Engineer: The target is the KH-like domain of the GTPase Der from Brucella suis biovar 1.

Target sequence: RRISTGRLNRWLEGVIAHQPPPAVSGRRLKVKYMTQVKTRPPGFVVSCSRPDAMPQSYVRYLINGLRETFDMPGVPIRLSLRTSD

Starting minibinder: QGLTPDDEFLLRAYLREVLRDQGATDAEIERLSNEKIRRVAGRVRNYDDLDAAIEEFAEEVARALRQ

Predicted starting complex, target first:
């Protein structure tokens, strides 16, 4: 089952508004948008400003939110961060 | 006119994953992605259009041997 890109990005806007990505090395990280690229197991690509700098804790925050919002208990979720630059 | 950079990024990310799963090389992924994205570029205005393009790509990738 694939979650539509519209639903994903409406959800993403809400979680970023609630808890924005942190600043790293004096510059705030940006999370822009996402889409689901695999279904078994669920895999997502997220566009962000500095993928290698994103804290693991923020990645877990996103994964936990995905599980809760889209009802994926006990399912491994792969979240790949990439820059669109 | 054409596809926004954000929409193009998402479509390329999808195509890269599914074409790689079928054994395509990086060069084939680039070529096939360019062809497929060019065809939908004028039709994608929102996330619903983007998802419709992804569904079209999924069907076409399954039939890649005919192209």
């Amino acid at each position: 089952r694939r979650i539509s890109t519209g639903r994903l990005n409406r959800w993403l806007e809400g979680v970023i508004a609630h808890q924005p990505p942190p600043a790293v090395s004096g510059r705030r990280l940006k999370v822009k948008y996402m889409t689901q690229v695999k279904t078994r197991p669920p895999g997502f690509v997220v566009s962000c400003s500095r993928p290698d700098a994103m804290p693991q804790s923020y990645v877990r925050y996103l994964i936990n939110g995905l599980r809760e919002t889209f009802d994926m208990p006990g399912v491994p979720i792969r979240l790949s961060l990439r820059t669109s630059d | 006119q054409g596809l926004t950079p954000d929409d193009e990024f998402l479509l390329r990310a999808y195509l890269r994953e599914v074409l790689r799963d079928q054994g395509a090389t990086d060069a084939e992924i680039e070529r096939l992605s360019n062809e497929k994205i060019r065809r939908v570029a004028g039709r994608v205005r929102n996330y619903d259009d983007l998802d419709a393009a992804i569904e079209e790509f999924a069907e076409e990738v399954a039939r890649a041997l005919r192209q």

Where is the binding site?

Analyst: Binder helix 1 lies across the target's strands, around Y33, V37, V45 and R82. Binder helix 3 meets the target's R2 and S4 in a loop, and T5, G6 and N9 in a helix. All structures and outcomes here are computed predictions, untested by experiment.

Engineer: Call the best design at each point the parent sequence. How would F9→H/E17→D/D51→E change its engagement with the target?

Analyst: It greatly weakens predicted engagement. Binder F9 originally sits among target Y33, V45, S47, R82 and S84, while E17 and D51 form salt bridges with target K38 and R2, respectively. The candidate has no reliable bound structure. A more polar ring or acids of different reach could each be responsible.

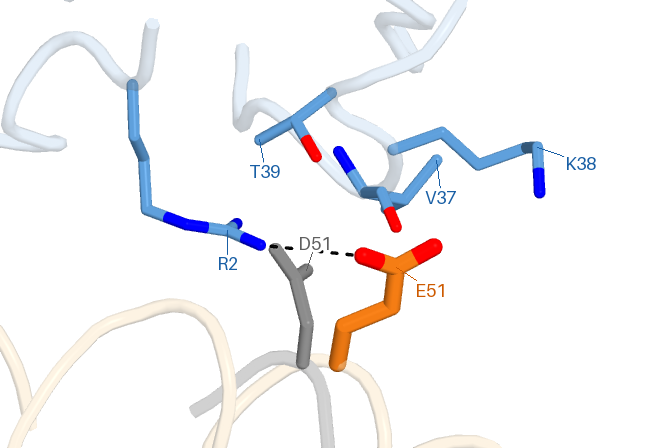
D51→E with target R2, V37, K38 and T39, the old binder overlaid on the new pose; the old side chain is gray, the new one orange and target residues blue. Throughout, dashed lines are the polar contacts of just the one model drawn; the description keeps to bonds found in a majority of the models.

Engineer: Suppose someone swaps in D51→S alone. Is that an upgrade for binding?

Analyst: No, a large predicted downgrade. Besides pairing with target R2, binder D51 hydrogen-bonds to the backbone and side chain of target T5. With serine, the binder's placement becomes uncertain. A shorter, neutral side chain probably cannot sustain that network.

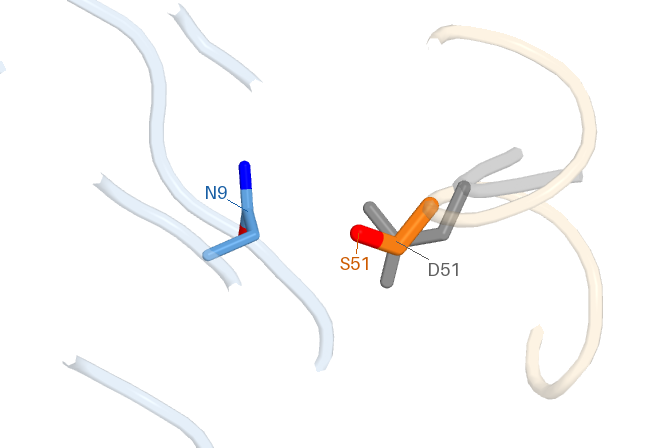
D51→S with target N9, the old binder overlaid on the new pose.

Engineer: I'm worried D6→K/A13→E might wreck binding. Should I be?

Analyst: No, binding is predicted to improve greatly, and this becomes the parent sequence. Binder E13 keeps alanine's contact with target V45 and adds a salt bridge to R82, possibly offsetting the repulsion between that arginine and binder R16. K6 rests against target Y33 without aspartate's hydrogen bond, and binder Y47 gains a hydrogen bond to target N9. Neither mutation can take sole credit.

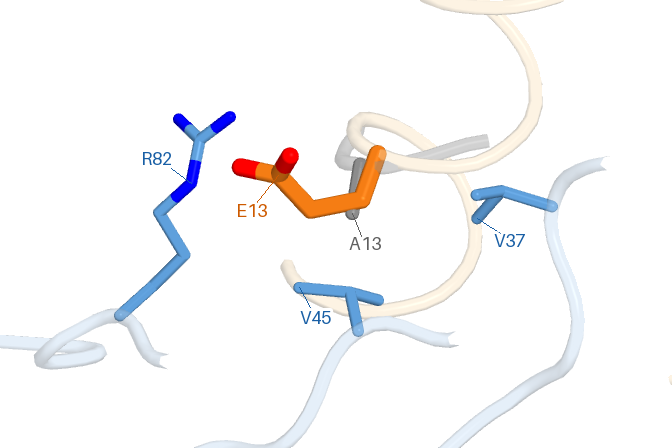
A13→E with target V37, V45 and R82.

Engineer: What does K6→I/Y47→L/I54→T do to engagement?

Analyst: Modelled engagement falls sharply. In the parent sequence, K6 touches target Y33, Y47 covers target T5, G6 and N9, and I54 leans on target R2. The new contacts are unclear. Leucine lacks tyrosine's ring and hydroxyl, and threonine offers less nonpolar surface than isoleucine, so poorer packing is plausible.

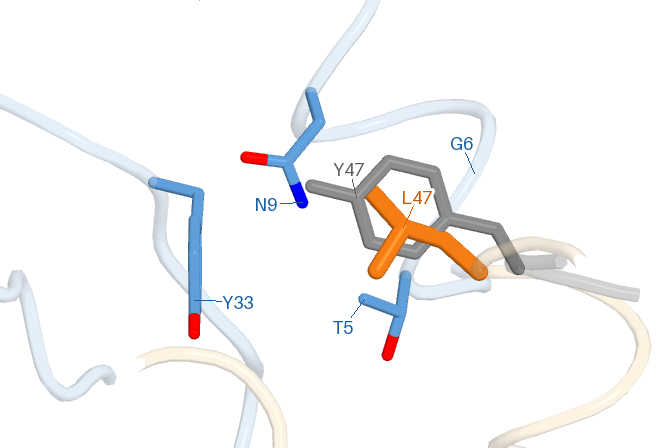
Y47→L with target T5, G6, N9 and Y33.

Engineer: Would Y47→H/D51→E/I54→L be an upgrade?

Analyst: No, a steep computed downgrade, with no dependable placement. These mutations all alter the helix 3 face that meets the target between R2 and N9. Glutamate keeps the charge of binder D51, but its extra length may misalign the hydrogen bonds to the backbone of target T5 and G6. The accompanying mutations could also contribute.

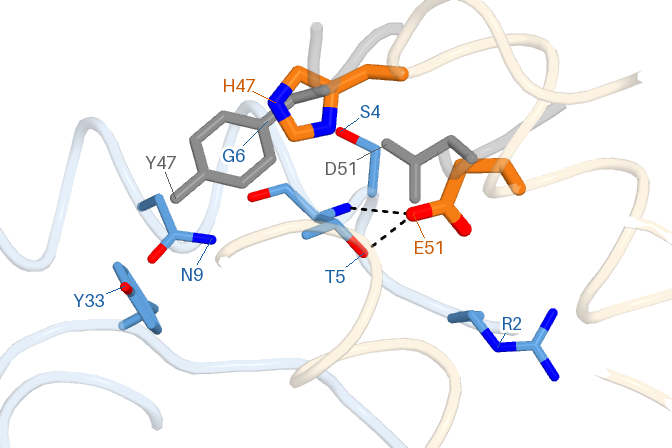
D51→E and Y47→H with target R2, S4, T5, G6, N9 and Y33.

Engineer: Should I worry about E13→H?

Analyst: No, predicted binding is about the same, and the parent sequence keeps E13. Histidine lies against target V45 and R82 without the salt bridge. Elsewhere, binder F9 gains contact with target V46, while E17 loses its packing with target K38 and Y47 its hydrogen bond to target N9. The salt bridge at position 13 thus looks dispensable, perhaps because packing against R82 can substitute.

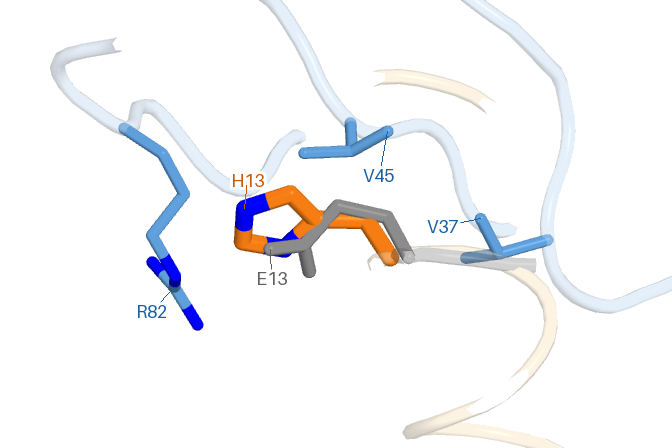
E13→H with target V37, V45 and R82.

Engineer: How would F9→Q/E17→S/I54→E change engagement?

Analyst: It is expected to weaken it severely, and the bound arrangement is unresolved. Glutamine removes the binder's ring from between target Y33 and R82, serine shortens the side chain reaching target V37 and K38, and glutamate replaces a hydrophobic neighbour of target R2. Lost packing may outweigh any new attraction to that arginine.

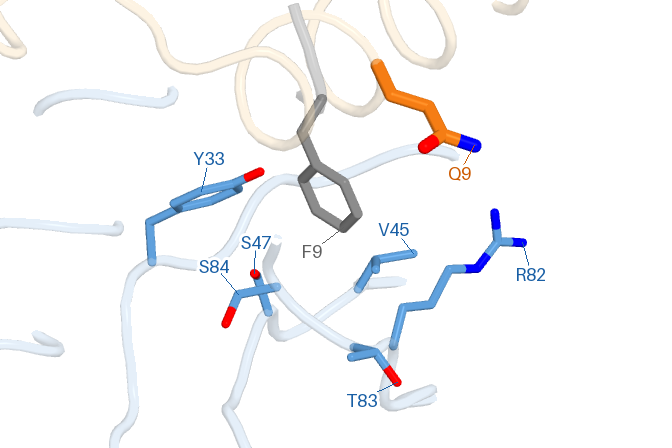
F9→Q with target Y33, V45, S47, R82, T83 and S84.

Engineer: Suppose K6→E/Y47→F goes in. Is that an upgrade?

Analyst: No, a predicted downgrade. Binder E6 still touches target Y33, and F47 still covers target T5, G6 and N9, though it cannot hydrogen-bond to N9. Binder E17 also loses its packing with target K38. Yet the E13→H candidate tolerates those same losses, so contacts alone don't explain this. The charge reversal at position 6 may matter.

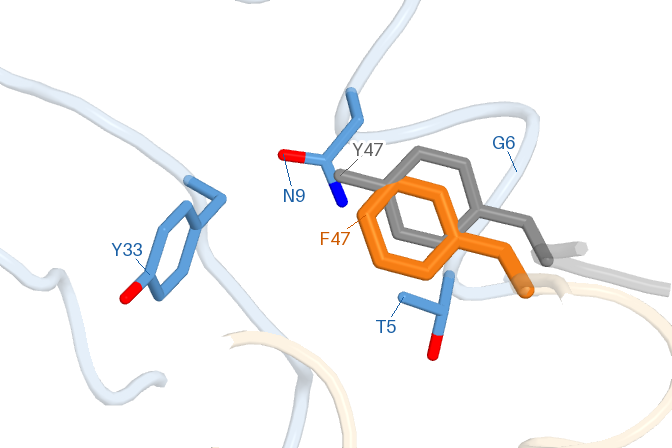
Y47→F with target T5, G6, N9 and Y33.

Engineer: I'm worried F9→V/D21→Q might hurt binding. Should I be?

Analyst: Yes, binding is predicted to worsen greatly, leaving no trustworthy pose. In the parent sequence, D21 forms a salt bridge with target K38, which neutral glutamine cannot make. Valine is probably too small to fill the space binder F9 occupies beside target Y33, V45 and R82. The effects cannot be separated.

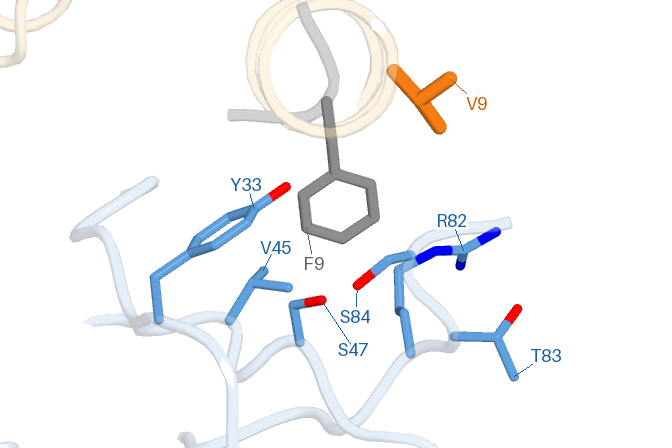
F9→V with target Y33, V45, S47, R82, T83 and S84.

Engineer: How does engagement respond to L10→T/D51→Q?

Analyst: It drops steeply in the prediction, and the new contacts are uncertain. Binder L10 lies along target Y33, M34 and T35, where threonine would be shorter and more polar. Glutamine at 51 removes the charge that pairs with target R2. Given D51→S, that mutation might suffice, so the cost of replacing L10 remains unknown.

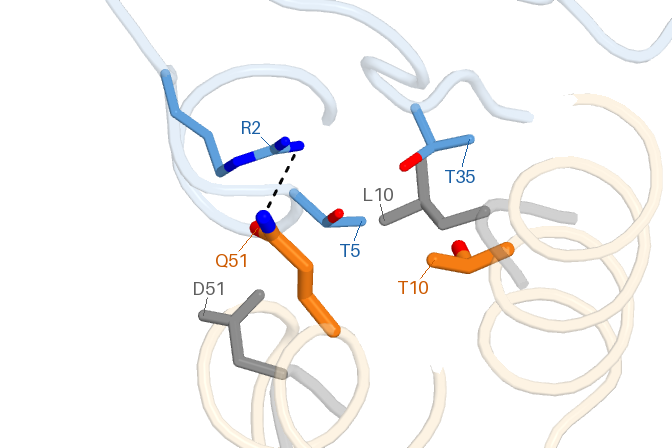
D51→Q and L10→T with target R2, T5 and T35, the old binder overlaid on the new pose.

Engineer: Would swapping in T4→S/E17→V/I54→M be an upgrade?

Analyst: Yes, a predicted upgrade, and it becomes the parent sequence. Binder V17 touches target V37 and K38 as glutamate does, but with a wholly nonpolar side chain. Position 54 trades target R2 for T35, while position 4 has no lasting contact either way. Binder E13 gains packing against target R82, and Y47 loses its hydrogen bond to target N9. Better hydrophobic fit is plausible, though no mutation is isolated.

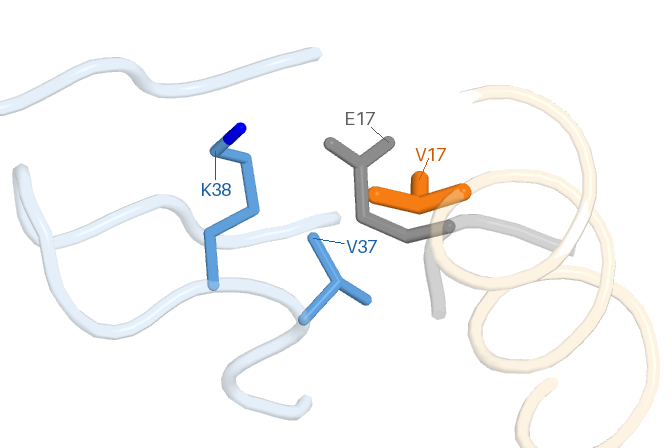
E17→V with target V37 and K38.

Engineer: Is K6→V/D51→R/M54→Q cause for concern?

Analyst: Yes, expected binding is far worse, with no convincing docked arrangement. Arginine puts a positive charge where binder D51 pairs with target R2, and it cannot accept the backbone hydrogen bond from target T5. That is a likely cause, although the mutations at 6 and 54 may also disturb packing against target Y33 and T35.

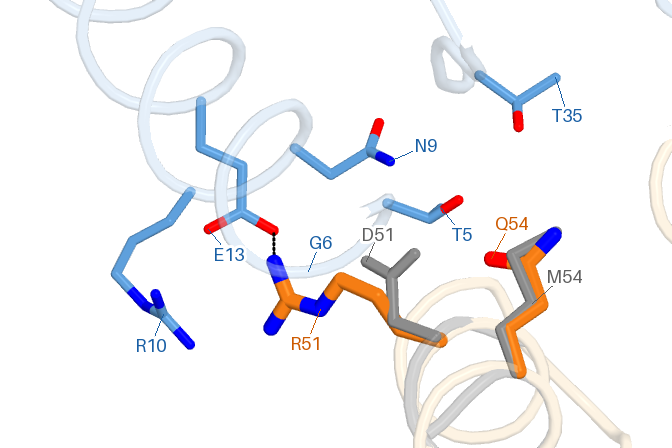
D51→R and M54→Q with target T5, G6, N9, R10, E13 and T35, the old binder overlaid on the new pose.

Engineer: How would L15→M change engagement?

Analyst: It slightly strengthens predicted engagement, so M15 joins the parent sequence. Neither leucine nor methionine at this helix 1 position touches the target consistently, which leaves the small gain unexplained by contacts.

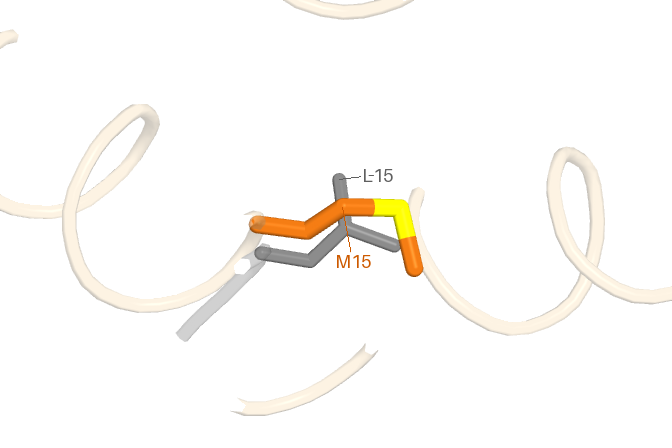
L15→M, with no target residue near enough to draw.

Engineer: Suppose someone introduces D7→L/Q22→A/A27→E. An upgrade?

Analyst: No, more of a wash for computed binding, so the parent sequence stays. Binder positions 7 and 22 in helix 1 and 27 in helix 2 make no sustained target contact before or after. Binder F9 picks up target T83 without evident benefit.

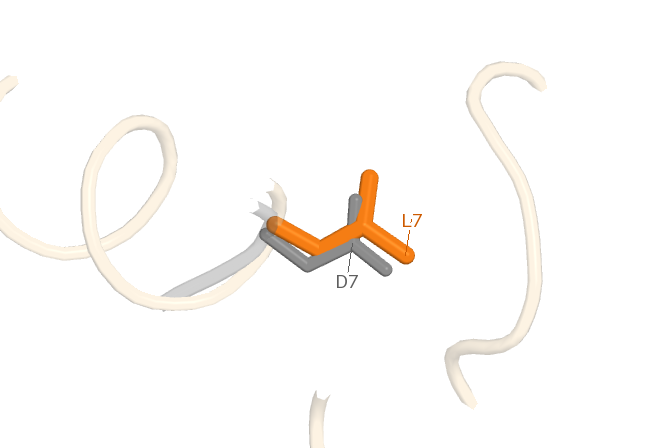
D7→L, with no target residue near enough to draw.

Engineer: I'm worried about K6→Y/Y47→N/D51→Y. Should I be?

Analyst: Yes, binding is predicted to be far worse, and the binder has no well-defined position. Bulky, neutral tyrosine probably disrupts the network binder D51 makes with target R2 and T5. Asparagine at 47 offers less surface to target T5, G6 and N9, and the effect of a ring at 6, beside target Y33, is unknown.

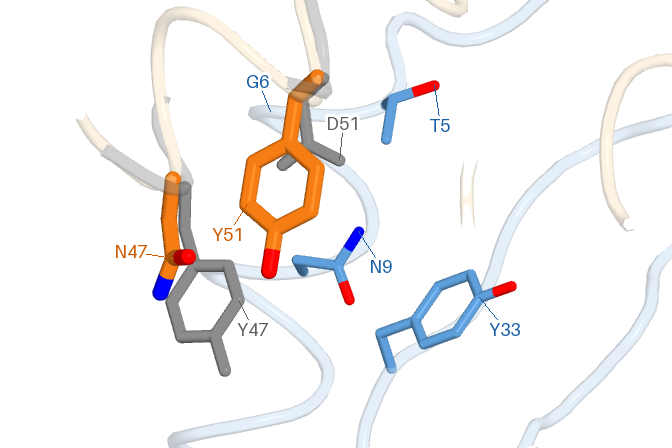
D51→Y and Y47→N with target T5, G6, N9 and Y33, the old binder overlaid on the new pose.

Engineer: Which candidate is best overall?

Analyst: The one carrying T4→S/D6→K/A13→E/L15→M/E17→V/I54→M. Its predicted binding is far better than the starting design's, and its interface is modelled with confidence.

Final sequence: QGLSPKDEFLLREYMRVVLRDQGATDAEIERLSNEKIRRVAGRVRNYDDLDAAMEEFAEEVARALRQ

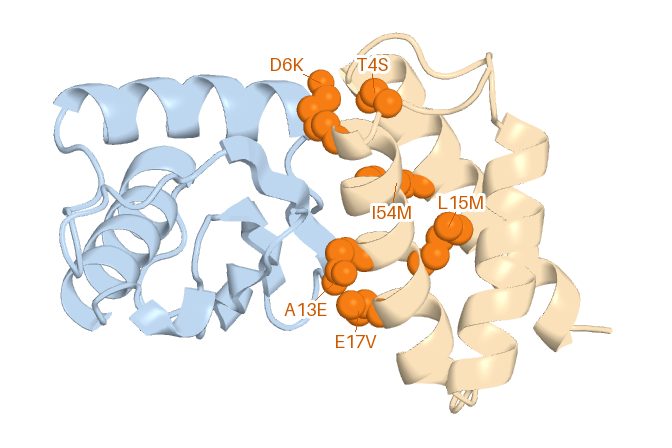
The final complex, with the target pale blue, the binder pale orange and side chains that differ from the start as orange spheres.

Engineer: So what does this target want from a binder?

Analyst: The predictions most clearly favor aspartate at binder position 51, pairing with target R2 and hydrogen-bonding to T5. Every candidate replacing it fares far worse, though only serine is isolated. Nearby, they favor tyrosine at 47 against the target's helix and methionine at 54 against target T35.

On helix 1, they favor aromatic F9 and hydrophobic L10 over the target's strands, and glutamate or histidine at 13 reaching target V45 and R82. The preferred design also sets K6 against target Y33, Y14 and V17 against target V37, and acidic D21 beside target K38. Apart from positions 13 and 51, these preferences rest on combined mutations or contacts alone.

The predictions argue against changing the charge or length of D51 and, less directly, against putting smaller or more polar side chains in place of F9, L10 or Y47.